The site posed a problem of charge and exposure: a binder had to settle on a stretch of strands and loops rich in arginine, where polar side chains and backbone groups would otherwise be satisfied by water. The target was a transposase family protein from Actinomycetes, possibly a single domain of it, and the binder was a helical miniprotein of 94 residues.

Target sequence: MAGIVVKGVERTLGAVVLHAWGRSTEGACPRCGEASGRVHGRYVRRLADCALGGTRTVLALTVRRFKCLNRACEAVTFAEQCRD

Starting binder: QSAREDFLDAANILEEYVNEEGPQFREAYEELRRMVRNAGKDDFKSVFHRMKSLGSMMRAEASPEYEGMINYFMNTMYDAEDALYKEYGIDPNS

The two are predicted to dock like this:
Amino acid sequence: MAGIVVKGVERTLGAVVLHAWGRSTEGACPRCGEASGRVHGRYVRRLADCALGGTRTVLALTVRRFKCLNRACEAVTFAEQCRD
Amino acid sequence: QSAREDFLDAANILEEYVNEEGPQFREAYEELRRMVRNAGKDDFKSVFHRMKSLGSMMRAEASPEYEGMINYFMNTMYDAEDALYKEYGIDPNS
Repeated sequence: MAGIVVKGVERTLGAVVLHAWGRSTEGACPRCGEASGRVHGRYVRRLADCALGGTRTVLALTVRRFKCLNRACEAVTFAEQCRD
Repeated sequence: QSAREDFLDAANILEEYVNEEGPQFREAYEELRRMVRNAGKDDFKSVFHRMKSLGSMMRAEASPEYEGMINYFMNTMYDAEDALYKEYGIDPNS
């Protein structure tokens, strides 16, 4: 699993929910390349898995947005990349 | 942090959705970003209304995967509008 950590498992009536977030303490701004570890905000992205095992699995991934530290950059904030 | 920066911050959240699930919104999104970059003091009420309209359309179509991102965008946008109204002394709820 590239760059995420499962922090908890929740079993609901219709699904297993995996609560995860990114392993890294920093992200690189996709616009200018500047690294930042300054968390600006968070949101949850729910990635539905297919029911290959017969039980619906949902990955509830908390994505951090970091403040871009390059004051010349138009990004202002950017999402950490939890894939790859 | 200026009002322009606050609205750019909010708008940039939508780029992920536009790239991944909502390419039908790309032209409107790019126009919005251009509007934000070029906005003067008297333009930001119009910018806010455009952002709200776009966000509502996206939320109506977004899959559960992107609901959290769109909600975060909406909250960030309203925070930016509140900051704008405090900066210019206008009613945020009119």

All structures and effects described here were computed predictions, not measurements. Every mutation was in the binder, and each mutant was made from and compared with the best design so far.

## Mutant 1: R33L+Y72K

Binder Arg33 formed a salt bridge with target Glu74 near the like-charged target Arg31, and Tyr72 lay against target Gly41, Tyr43 and Arg65. The pair was predicted to hurt binding. No reliable complex emerged; losing the bridge or putting lysine beside an arginine may have been responsible.

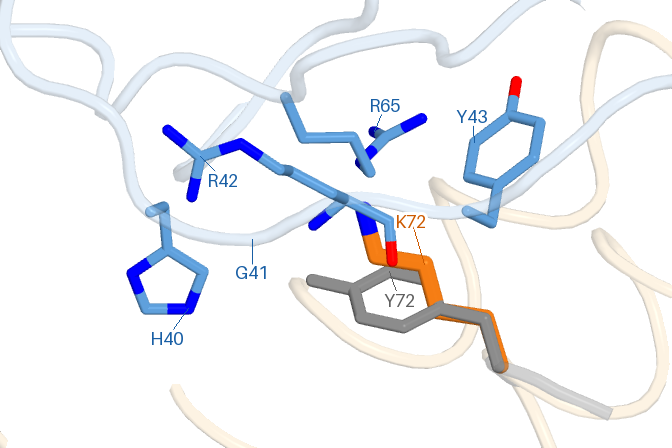
Y72K overlaid on the earlier pose near target Gly41, Tyr43 and Arg65, with the old side chain gray, the new one orange and target residues blue. Dashes in these pictures mark polar contacts in a single prediction; a bond that most other predictions lack is treated as absent in the text.

## Mutant 2: I13Q+G68I

Binder Ile13 rested on target Arg65, while Gly68 only grazed target Tyr43 and Val44. The expected effect on affinity was strongly detrimental. The binder could not be placed with confidence. Glutamine may have weakened nonpolar packing, or branched isoleucine may have crowded the strand.

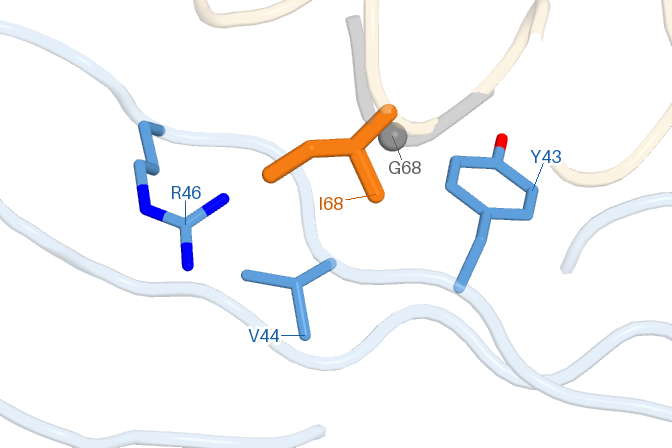
G68I overlaid on the earlier pose near target Tyr43, Val44 and Arg46.

## Mutant 3: Q1R+E65R

Binder Gln1 hydrogen-bonded to target Lys67, and Glu65 lay along target Arg45, Arg46 and Leu47, pairing with the charge of Arg45. Predicted affinity fell. The pose was uncertain, but both new arginines would have faced positive partners, suggesting repulsion.

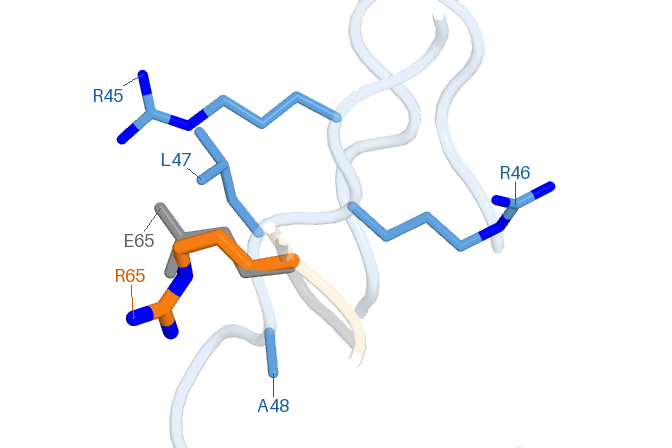
E65R overlaid on the earlier pose near target Arg45, Arg46 and Leu47.

## Mutant 4: E16N+P64E

Binder Glu16 hydrogen-bonded to target Tyr43, and Pro64 brushed target Arg46. These mutations were predicted to weaken binding sharply. With no dependable structure, the cause stayed open, though asparagine lacked the reach and charge of glutamate.

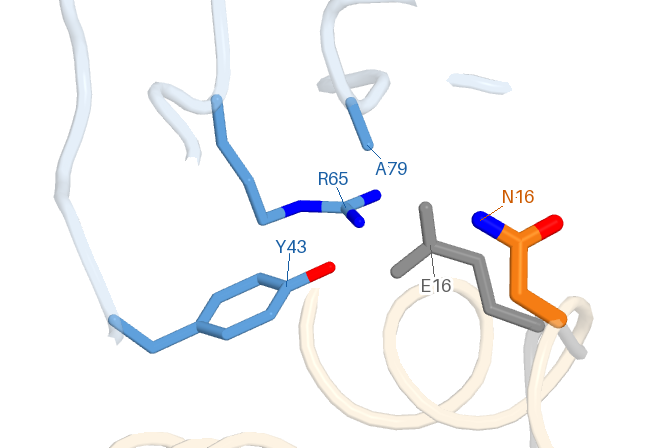
E16N overlaid on the earlier pose near target Tyr43, Arg65 and Ala79.

## Mutant 5: E16A+R37K+Y72F

Binder Glu16 bonded to target Tyr43, Arg37 formed a salt bridge with target Glu74, and Tyr72 covered target Gly41, Tyr43 and Arg65. Modelled recognition of the target was much poorer, and no arrangement was convincing. Removing the acid at 16 was the most drastic change, but the subtler two could not be cleared.

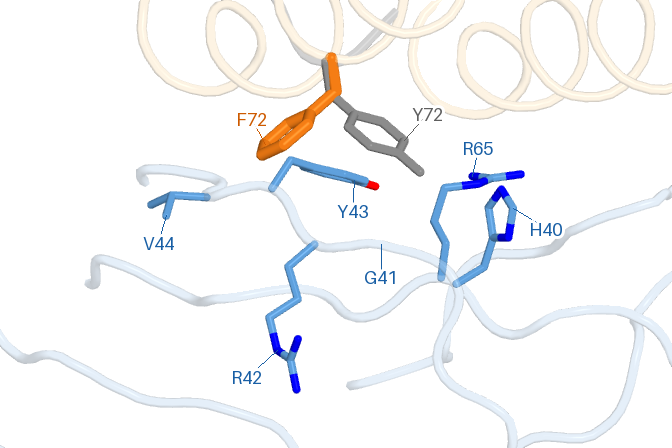
Y72F overlaid on the earlier pose near target Gly41, Tyr43 and Arg65.

## Mutant 6: P64Q+G68E

Binder Pro64 made glancing contact with target Arg46, as did Gly68 with target Tyr43 and Val44. The predicted interaction gained strength, and this became the best design so far. Glu68 packed against Val44 and formed a salt bridge with Arg46, while Gln64 stayed peripheral. The bridge probably helped, although replacing a helical proline could also have contributed.

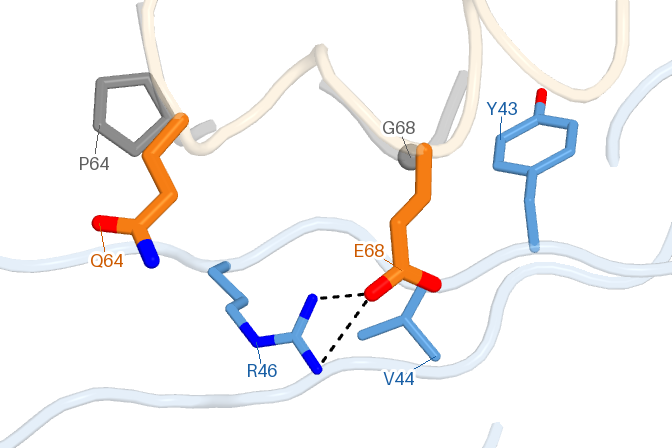
G68E and P64Q beside target Tyr43, Val44 and Arg46.

## Mutant 7: R37E+E65Y

Binder Arg37 and Glu65 held salt bridges to target Glu74 and Arg45, respectively. The mutations were predicted to hurt binding badly. No trustworthy pose was found, plausibly because both bridges were removed and Glu37 would have faced another acid.

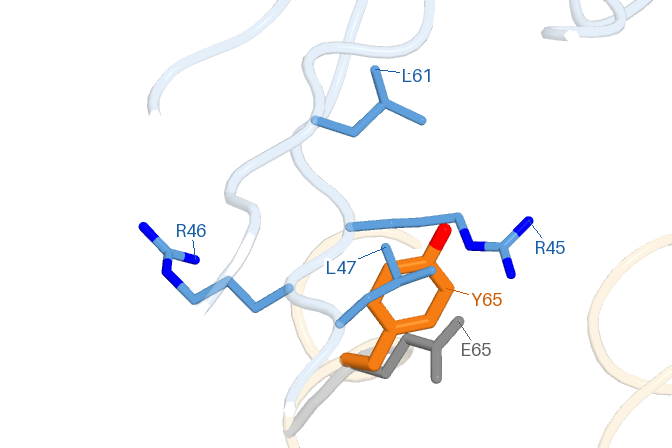
E65Y overlaid on the earlier pose near target Arg45, Arg46 and Leu47.

## Mutant 8: I13E+Y72F

Binder Ile13 and Tyr72 both leaned on target Arg65, with Tyr72 also covering target Gly41 and Tyr43. The computed effect on affinity was severely detrimental, and the binding mode was unresolved. An acid near an arginine was no guarantee of gain; the loss of isoleucine's packing or tyrosine's hydroxyl may have mattered more.

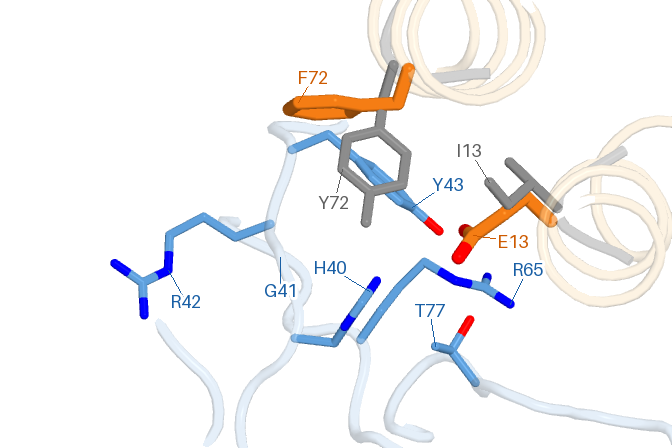
Y72F and I13E overlaid on the earlier pose near target Tyr43, Arg65 and Thr77.

## Mutant 9: E16V+R33D

Binder Glu16 engaged target Tyr43 and Arg45, and Arg33 paired with target Glu74 close to target Arg31. Predicted affinity fell steeply, leaving no credible complex. Valine could not replace the polar contacts, and aspartate, though a match for Arg31, would probably have repelled Glu74.

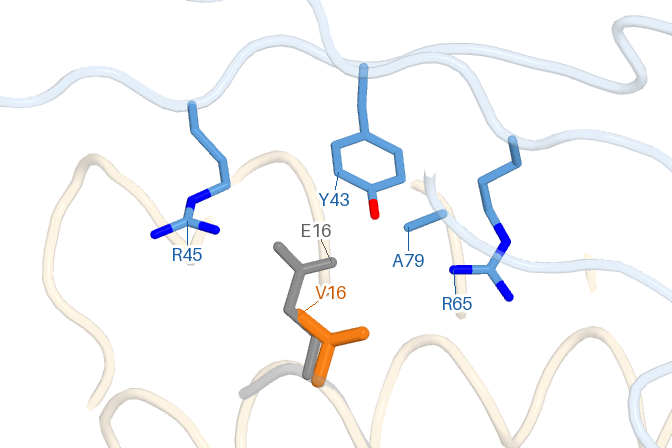
E16V overlaid on the earlier pose near target Tyr43, Arg45 and Arg65.

## Mutant 10: N12D+N71D

Binder Asn12 hydrogen-bonded to the backbone of target Glu74 and Ala75; Asn71 had no lasting contact. The pair was predicted to strengthen binding and was carried forward.

Asp12 bonded instead to the backbone of target Val76 and Thr77, while Asp71 remained free. Binder Glu16 gained a salt bridge with target Arg65, and binder Arg33 traded its bridge with Glu74 for a bond to that residue's backbone. A carboxylate accepting backbone hydrogen bonds may explain the gain, as may extra negative charge near a basic target.

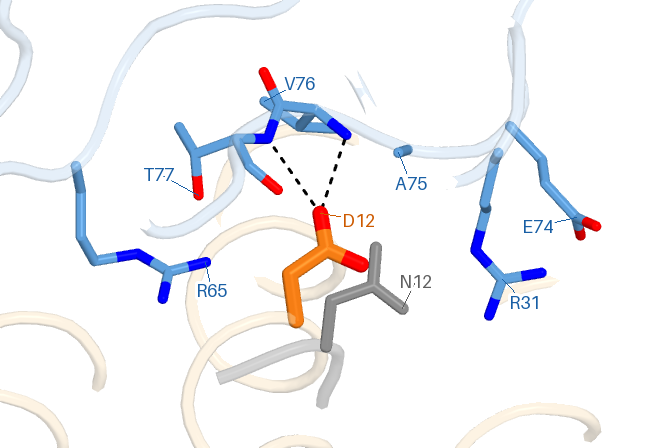
N12D beside target Glu74, Ala75, Val76 and Thr77.

## Mutant 11: R33L+E68M

Binder Arg33 bonded to the backbone of target Glu74, and Glu68 paired with target Arg46. Predicted recognition was far poorer, with no well-defined pose. Neither nonpolar replacement could have kept those polar contacts, though their shares of the loss were unknown.

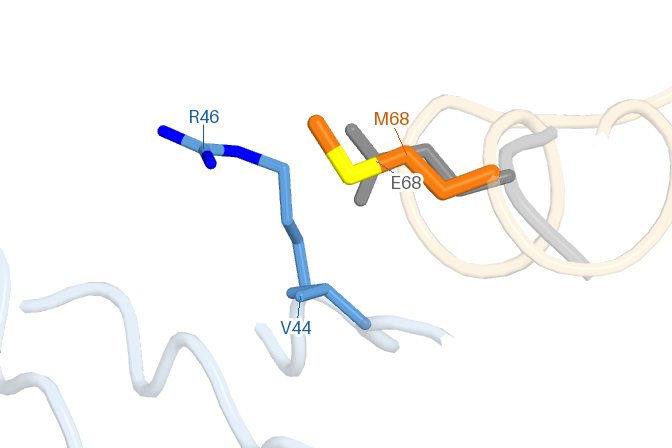
E68M beside target Val44 and Arg46.

## Mutant 12: D9Y+E68Y

Binder Asp9 hydrogen-bonded to target His40 and Thr77 and nestled against target Val76, while Glu68 bridged to target Arg46. The modelled interaction lost much of its strength. Placement was unreliable, perhaps because bulky rings had displaced acids suited to this surface.

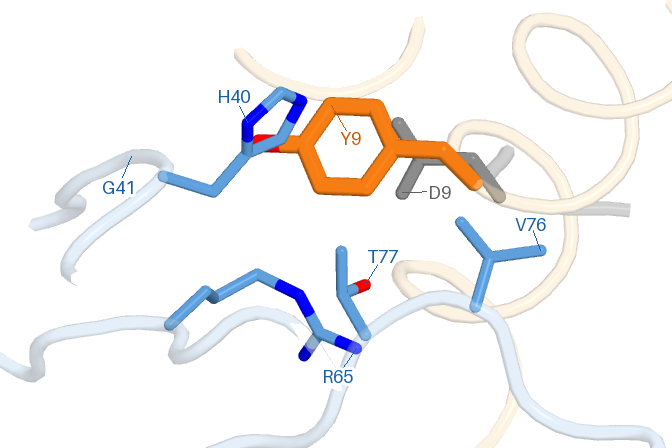
D9Y beside target His40, Val76 and Thr77.

## Mutant 13: R37Y+E65Q

Binder Arg37 paired with target Glu74, and Glu65 paired with target Arg45 while lying along target Arg46 and Leu47. The changes were predicted to hurt binding. Tyr37 merely rested on Glu74, and Gln65 touched only Leu47. Since glutamine nearly matches glutamate in shape, charge appeared to matter, although both bridges went at once.

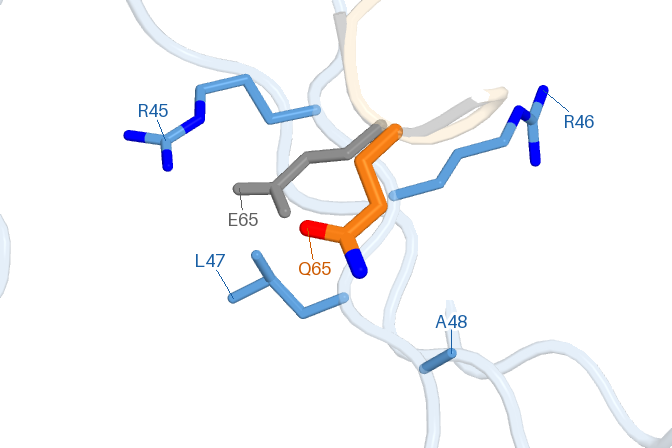
E65Q beside target Arg45, Arg46 and Leu47.

## Mutant 14: E16D+Y72H

Binder Glu16 contacted target Tyr43, Arg65 and Ala79, and Tyr72 lay on target Gly41, Tyr43 and Arg65. Essentially no effect on affinity was expected, and the mutant was not kept. Asp16 retained only the Arg65 salt bridge, and His72 covered Gly41 and Tyr43. An acid and a polar ring seemed sufficient, unless opposing effects had cancelled.

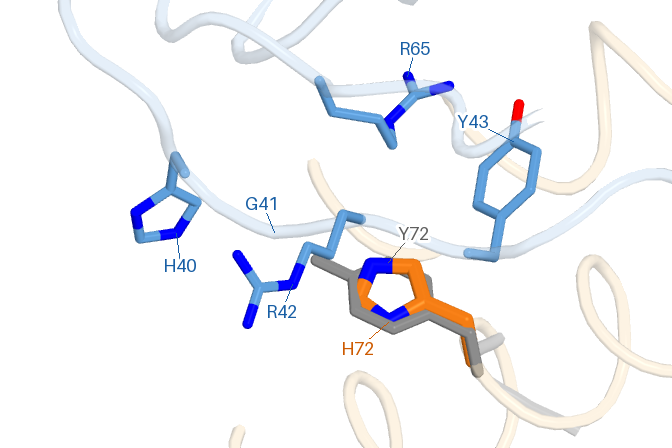
Y72H beside target Gly41, Tyr43 and Arg65.

## Mutant 15: E65Y+Y72I

Binder Glu65 ran along target Arg45 to Leu47, and Tyr72 sat over target Gly41, Tyr43 and Arg65. Computed affinity dropped a long way, and the orientation was doubtful. The likely costs were the Arg45 salt bridge and a flat ring able to lie against the strand.

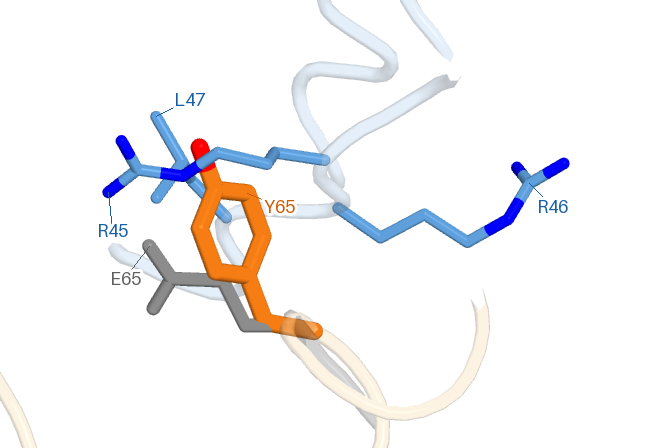
E65Y overlaid on the earlier pose near target Arg45, Arg46 and Leu47.

## Mutant 16: D9Y+E20T

Binder Asp9 bonded to target His40 and Thr77, and Glu20 formed a salt bridge with target Arg45. The pair was predicted to weaken binding greatly. Tyr9 packed against target His40, Val76 and Thr77 and bonded to the His40 backbone, but lost the Thr77 hydrogen bond. Thr20 made no stable contact. Ring packing apparently could not compensate for the missing acids.

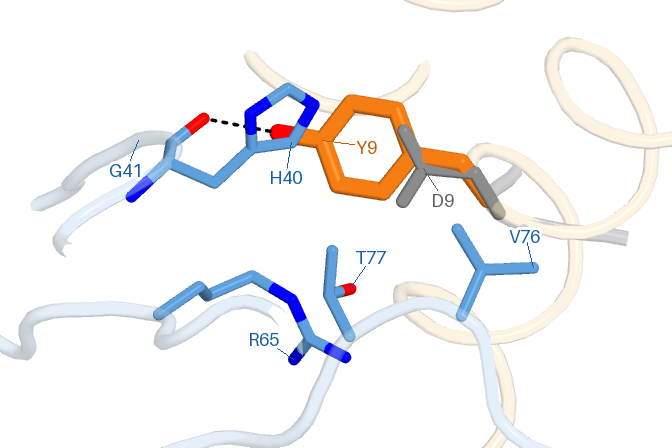
D9Y beside target His40, Val76 and Thr77.

## Mutant 17: Y66F+E68G+Y72H

Binder Tyr66 packed against and hydrogen-bonded to target Arg45, Glu68 paired with target Arg46, and Tyr72 covered target Gly41, Tyr43 and Arg65. Modelled recognition was better, making this the best design so far.

Phe66 kept the packing, Gly68 only skimmed target Tyr43 and Val44, and His72 stayed on Gly41 and Tyr43. Binder Glu16 gained packing against Tyr43. Smaller side chains may have let the helices seat better, but the contacts did not really explain the gain. The Arg46 bridge was dispensable in this combination.

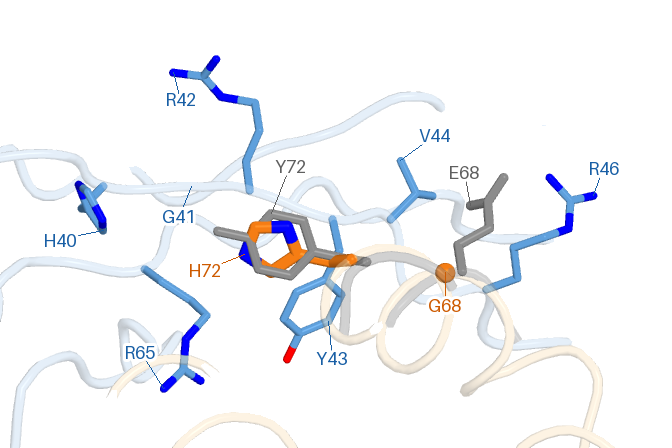
Y72H and E68G beside target Gly41, Tyr43, Val44 and Arg46.

## Mutant 18: G40S+F66Y+H72Y

Binder Gly40, in a loop, had no persistent contact; Phe66 rested on target Arg45, and His72 on target Gly41 and Tyr43. The predicted interaction lost strength.

Ser40 stayed free, Tyr66 regained its bond to Arg45, and Tyr72 also reached target Arg42 and Arg65. However, binder Glu16 lost its packing on Tyr43, and binder Glu65 its backbone bond to target Arg46. The larger rings may have disturbed the fit, though a loop effect remained possible.

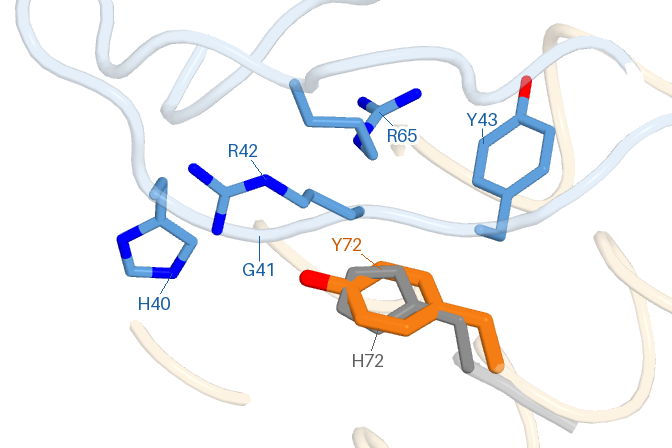
H72Y beside target Gly41, Arg42, Tyr43 and Arg65.

## Mutant 19: L8F+A11L+H72Y

Binder Leu8 packed against target Val76, Ala11 had no regular partner, and His72 lay on target Gly41 and Tyr43. The mutations were predicted to hurt binding severely.

Phe8 scarcely reached Val76, Leu11 made no stable contact, and Tyr72 again touched target Arg65. Binder Glu16 lost its Tyr43 packing, and binder Arg33 its bond to target Glu74. Added bulk may have shifted the first helix, but no single mutation could be blamed.

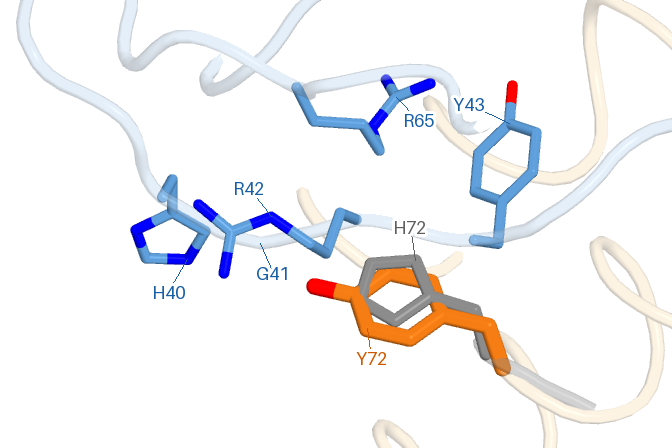
H72Y beside target Gly41, Tyr43 and Arg65.

## What the target wanted

Mutant 17 was the best overall, with a confidently modelled interface and far better predicted binding than the start. It carried N12D+P64Q+Y66F+N71D+Y72H, with position 68 back at glycine.

Final binder: QSAREDFLDAADILEEYVNEEGPQFREAYEELRRMVRNAGKDDFKSVFHRMKSLGSMMRAEASQEFEGMIDHFMNTMYDAEDALYKEYGIDPNS

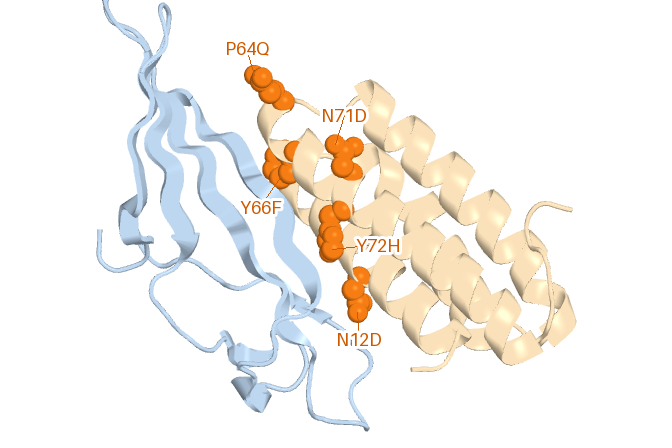
The final complex, with the target pale blue, the binder pale orange and side chains that differ from the start as orange spheres.

The predictions favored an acidic binder face, although no mutation was tested alone. On the first helix, that meant Asp9 against target His40 and Thr77, Asp12 against the target backbone at Val76 and Thr77, an acid at 16 for target Arg65, and Glu20 for target Arg45. Aliphatic Leu8 and Ile13 supplied packing on target Val76 and Arg65.

On the fourth helix, they favored Glu65 along target Arg45 to Leu47, Phe66 on target Arg45, and Met69, never varied, on target Tyr43. A compact polar ring at 72 suited target Gly41 and Tyr43, and position 68 accommodated glycine or glutamate. Positive charge belonged at binder Arg33 and Arg37, facing target Glu74.

The models disfavored mutants that removed the acids at 9, 16, 20 or 65, replaced those two arginines, made position 13 polar, or put large nonpolar or aromatic side chains at 68.